Student: The target is a bacterial four-helix bundle protein: MELRGYKDLIVWQKSMDLVKFVYKITDQLPKQEQFVLTSQMLRAAISIPSNIAEGWSRNRKLEFIRFFEMAYASSSELETQLLICKDRYTKIDYNQALNLIVEIQKMLSKMIQNQKLNSNY

The starting binder is a nanobody, numbered sequentially rather than by an antibody scheme: QVQLQESGGGLVQAGGSLRLSCAASAALDDLFLIGWYRQAPGKERAAAAAAFFFGGTYAADSVKGRFTISRDNAKNTVYLQMNSLKPEDTAVYYCAAITFDPPRERYWGQGTQVTVSS

Where do they meet?

Tutor: The nanobody covers the target's N-terminal stretch, its loop around N59, and helical residues including W56, F64, M111 and Q115. All structures and binding changes here are computed, with no measurement to confirm them. Each variant is made from, and compared with, the best so far: the working design.

Student: Take F32T, F53Y and Y58R. F32 in CDR1 rests on target W56 and F64. In CDR2, F53 contacts target K61, F64 and Q115, and Y58 target L3 and D8.

Tutor: That variant is predicted to bind worse. Its pose is uncertain, though losing two aromatic rings may cost packing.

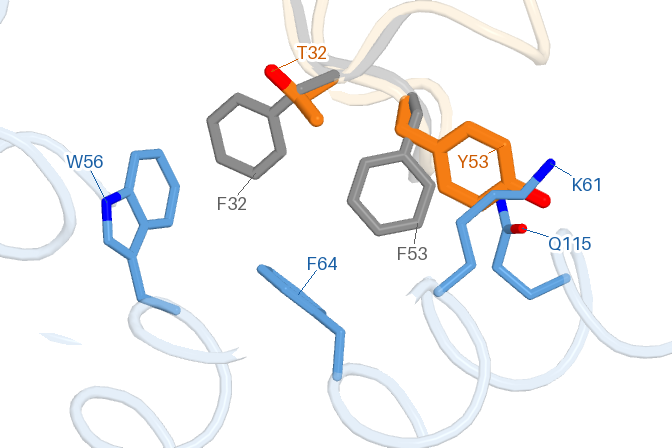
F53Y and F32T overlaid on the earlier pose near target W56, K61, F64 and Q115, with old side chains gray, new ones orange and target residues blue. Dashes in these pictures mark polar contacts in a single prediction; the text counts only contacts that most of the models share.

Student: What about F32K with F100L? F100, in CDR3, lies against target N59 and K61.

Tutor: Predicted affinity falls. No reliable pose emerges, and neither substitution can be singled out.

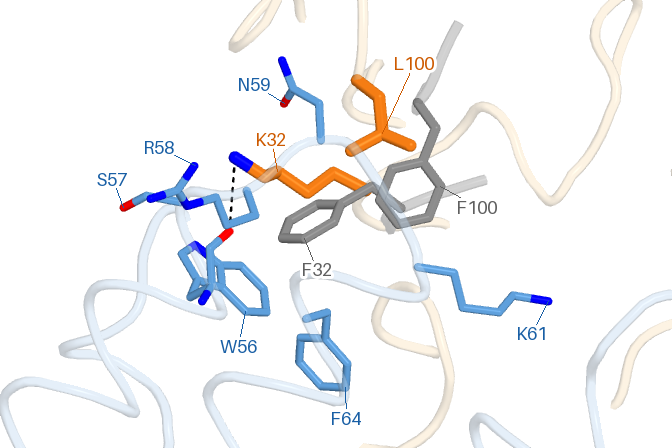
F32K and F100L near target W56, N59, K61 and F64.

Student: And D29S with F54V? D29 in CDR1 has a backbone hydrogen bond with target K61; F54 in CDR2 sits among target L9, W56, F64, F68 and M111.

Tutor: They are predicted to impair binding. The placement is unclear, but valine may leave that hydrophobic pocket underfilled.

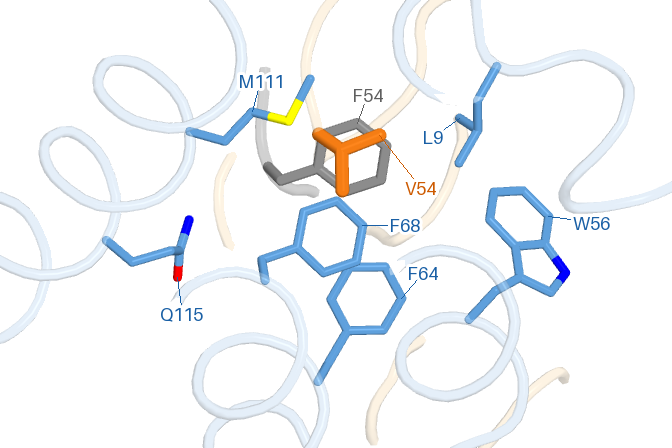
F54V among target L9, W56, F64, F68 and M111.

Student: Y58N and F100N replace the rings beside target L3 and K61, respectively, with amides.

Tutor: This variant is less likely to bind, by the model, which cannot place it confidently. Small polar groups may cover too little surface.

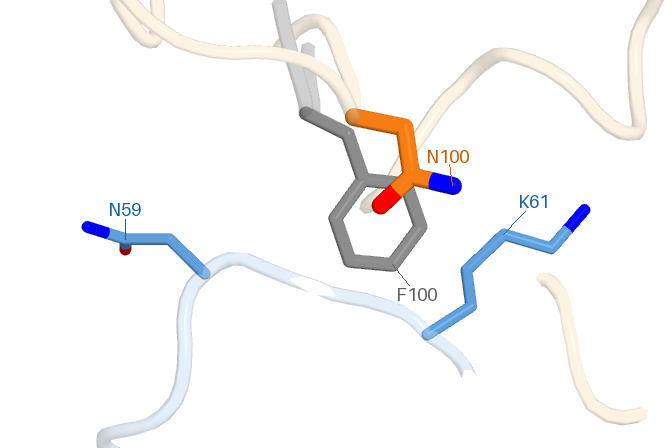
F100N overlaid on the earlier pose beside target N59 and K61.

Student: How about F32G, removing the ring on target W56, and P103A, where the CDR3 proline touches target N59?

Tutor: It is predicted to bind worse, with no dependable pose. Both substitutions could loosen their loops. The starting sequence remains the working design.

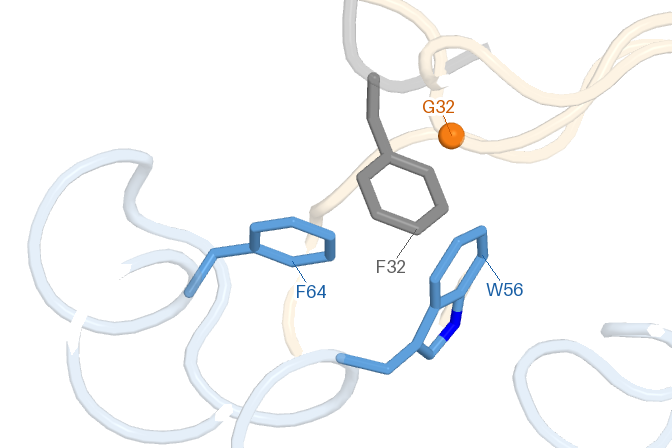
F32G beside target W56 and F64.

Student: F32K, F53Y and F54D together change three phenylalanines that all touch target F64.

Tutor: Predicted affinity rises sharply, and this becomes the working design. The pose shifts. K32 lies along target W56 and hydrogen-bonds to the backbone of W56 and R58, taking over from binder R104. Y53 contacts target W56 and F64 and hydrogen-bonds to N114, Q115 and the M111 backbone. D54 bonds to the backbone of target I10 and V11.

Aspartate suits exposed backbone NH groups near a helix start, and lysine suits free carbonyls, which may explain the gain. F32K and F53Y each appeared in losing variants, so the combination may matter.

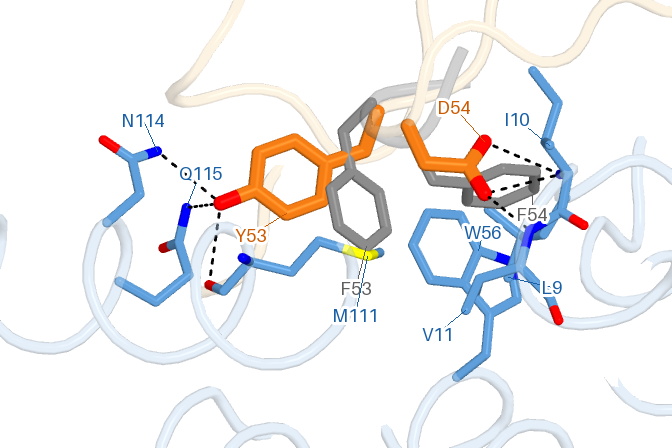
F54D and F53Y near target I10, V11, M111 and Q115, with the old binder overlaid on the new pose.

Student: What of Y58E and P102I? Y58 still meets target L3 and D8, while P102 in CDR3 only grazes target N59.

Tutor: They are predicted to impair binding severely. The pose is unresolved, but glutamate might repel target D8.

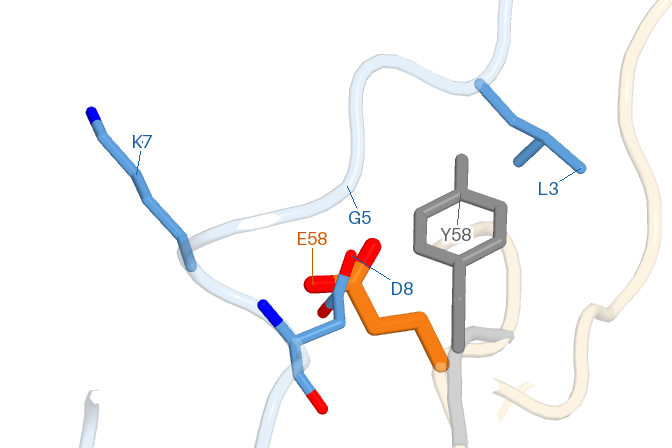
Y58E overlaid on the earlier pose near target L3 and D8.

Student: Y53S, D54V and Y58G change the residues facing target Q115, I10 and D8, respectively.

Tutor: Predicted affinity falls steeply, without a trustworthy pose. Valine's side chain cannot hydrogen-bond, and serine probably lacks tyrosine's reach.

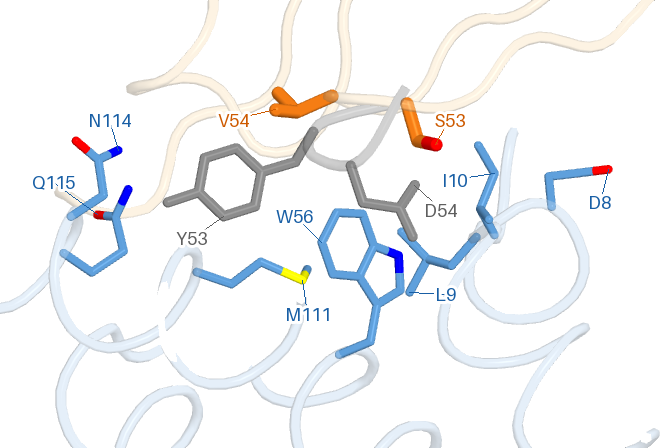
D54V and Y53S overlaid on the earlier pose near target I10, M111 and Q115.

Student: And Y58F with F100E? Y58 keeps its partners, and F100 now contacts target W56, K61, F64 and Q115.

Tutor: That is predicted to bind far worse. The geometry is uncertain, but a charge against target F64 is plausibly costly.

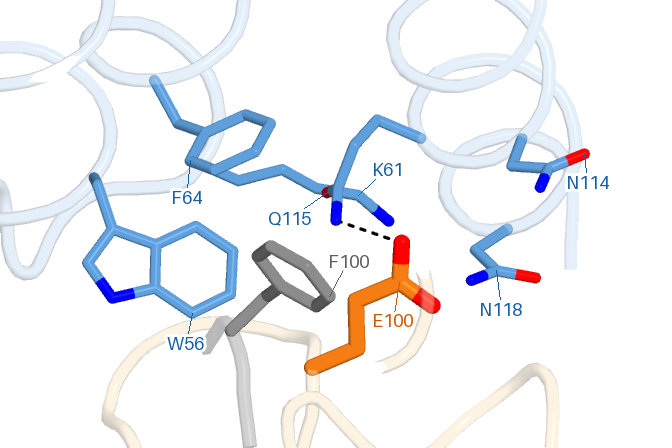
F100E near target W56, K61, F64 and Q115.

Student: K32V and Y53F alter the residues bonded to the backbone of target W56 and R58, and to M111, N114 and Q115.

Tutor: The pair is much less likely to bind, by the model. V32 still touches target W56, and F53 settles among L9, W56, F64, F68 and M111. Those hydrogen bonds vanish, and greasy contact apparently cannot compensate.

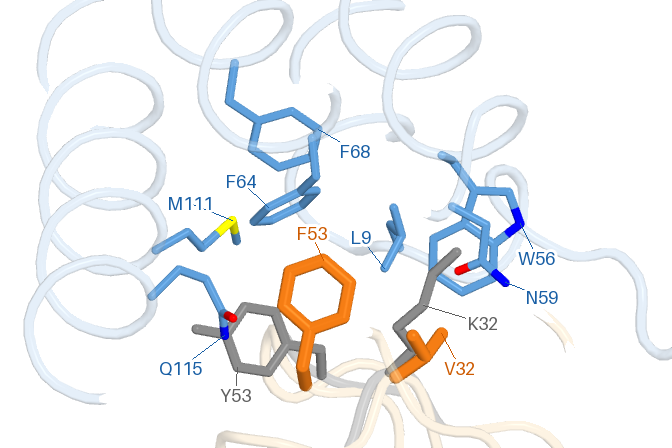
Y53F and K32V near target L9, W56, F64, F68 and M111.

Student: Consider D29N and F52E. D29 now has a backbone hydrogen bond with target Q115; F52 in CDR2 covers target G5, D8, L9 and W56.

Tutor: Predicted affinity drops a long way, and the pose is in doubt. Glutamate would probably bury a charge near target D8.

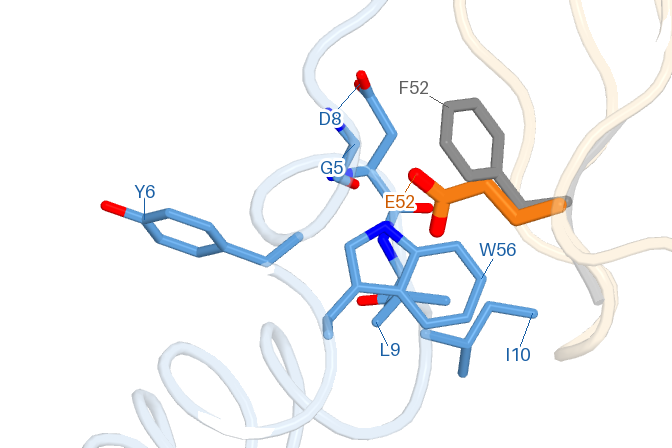
F52E overlaid on the earlier pose near target G5, D8, L9 and W56.

Student: What about Y58P, by target L3 and D8, with P102G, at the edge of target N59?

Tutor: They are predicted to improve binding and are carried forward. P58 touches target M1 and D8, G102 makes a backbone hydrogen bond with target N59, and framework A47 and A60 gain contact with target M1. Proline may make room for the target's N-terminus while glycine lets CDR3 approach, though their shares are unknown.

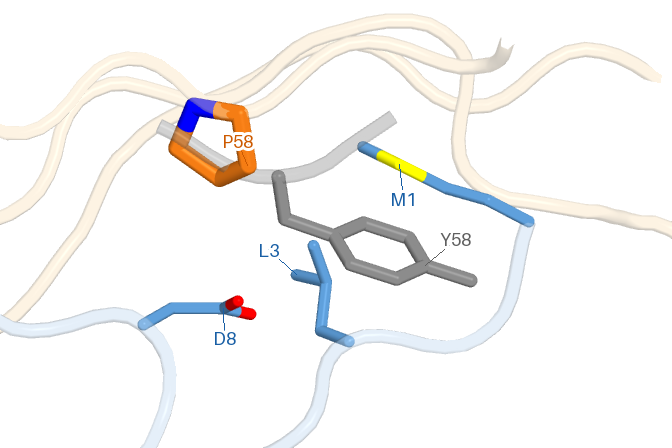
Y58P beside target M1, L3 and D8.

Student: Now F100L and D101E. F100 touches target F64 and Q115 and bonds to the R60 backbone; neighboring D101 rests on target K61 and bonds to its backbone.

Tutor: This is predicted to bind better and becomes the working design. L100 still meets target F64 and Q115. E101 keeps the K61 bond and leans on target R60. Leucine seems sufficient for packing, and glutamate's extra length may suit this basic loop.

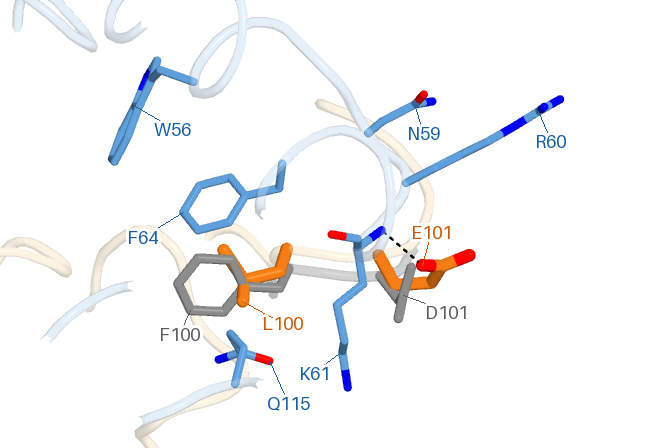
F100L and D101E near target R60, K61, F64 and Q115.

Student: How do F52L and G102N fare? F52 spans target L3, G5, D8, L9 and W56, and G102 pairs with the target N59 backbone.

Tutor: Predicted affinity falls. L52 reaches only target D8 and L9, and N102 makes no lasting contact. Both the broad ring and glycine's flexibility may be missed.

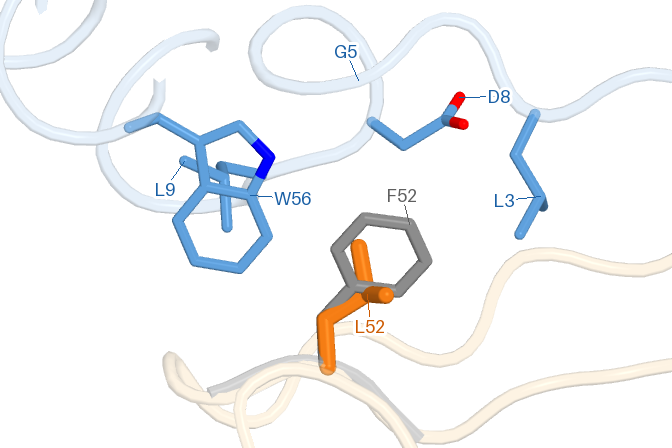
F52L near target L3, G5, D8, L9 and W56.

Student: And K32V with Y53F in this background? K32 still bonds to target W56 and R58, and Y53 to target M111 and Q115.

Tutor: They are predicted to impair binding, less heavily than before. V32 touches target W56 and F64, and F53 occupies the hydrophobic pocket again. Binder R104 picks up lysine's backbone bonds, perhaps softening the loss, but several contacts with target L3 disappear.

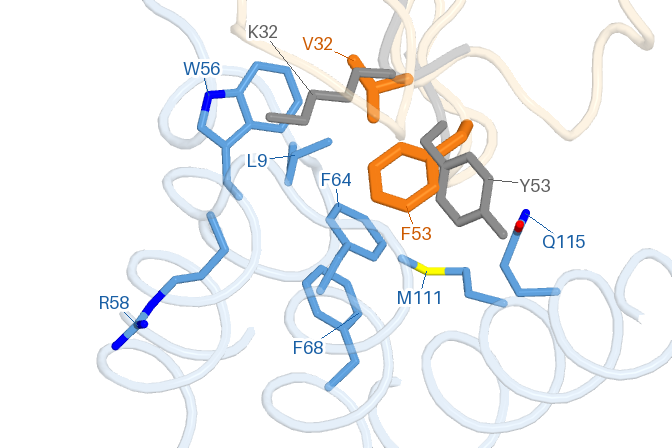
Y53F and K32V near target W56, R58, F64, F68 and M111.

Student: K32F, D54F and E101D restore starting residues at positions bonded to the backbone of target W56, I10 and K61, respectively.

Tutor: The variant is far less likely to bind, by the model. No clear pose appears, but phenylalanine side chains cannot make the hydrogen bonds of K32 and D54.

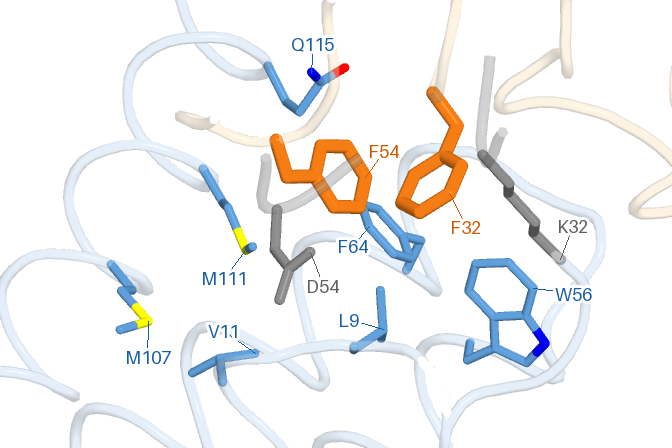
D54F and K32F near target L9, V11, W56 and F64.

Student: What of A59K, L100E and R104Q? A59 in CDR2 brushes target M1, L100 meets target F64 and Q115, and R104 in CDR3 touches target N59 and bonds to the S57 backbone.

Tutor: Predicted affinity falls sharply, leaving no credible pose. Glutamate at 100 may again be unwelcome, though it is never tested alone.

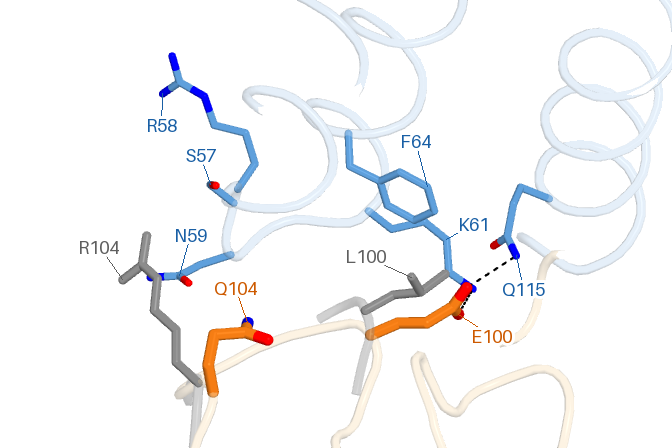
L100E and R104Q near target S57, N59, F64 and Q115.

Student: And Y53F, L100F and G102E? Y53 and L100 both contact target F64 and Q115, while G102 bonds to target N59.

Tutor: That is predicted to bind much worse. F53 enters the hydrophobic pocket without tyrosine's hydrogen bonds, F100 touches target K61, F64 and Q115, and E102 has no stable partner. Lost polar anchoring probably outweighs the added packing.

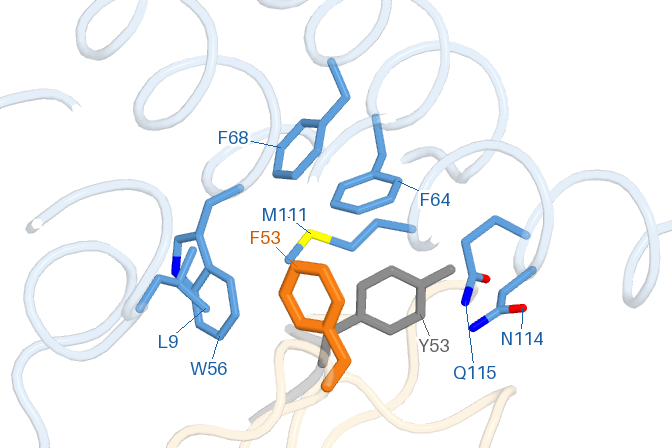
Y53F among target L9, W56, F64, F68 and M111.

Student: Which design is best overall?

Tutor: The one carrying F32K, F53Y, F54D, Y58P, F100L, D101E and P102G. It is predicted to bind far better than the start, with a confidently modelled interface: QVQLQESGGGLVQAGGSLRLSCAASAALDDLKLIGWYRQAPGKERAAAAAAFYDGGTPAADSVKGRFTISRDNAKNTVYLQMNSLKPEDTAVYYCAAITLEGPRERYWGQGTQVTVSS

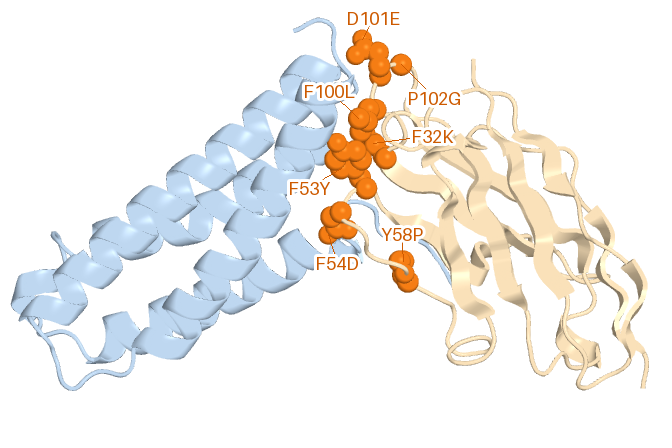
The final complex, with the target pale blue, the binder pale orange and side chains that differ from the start as orange spheres.

Student: So what does this target want?

Tutor: The predictions favor polar anchors around a hydrophobic center, although substitutions always came in groups. The anchors are lysine at binder 32 for the backbone of target W56 and R58, tyrosine at 53 for target M111 and Q115, and aspartate at 54 for the backbone of target I10 and V11.

For packing, they favor phenylalanine at 52 over target L9 and W56, leucine at 100 against target F64, and proline at 58 beside target M1. Glutamate at 101 and glycine at 102 suit the target's N59 to K61 stretch. They disfavor acidic residues at 52, 58 and 100, larger side chains at 102, and trading the anchors for purely hydrophobic groups.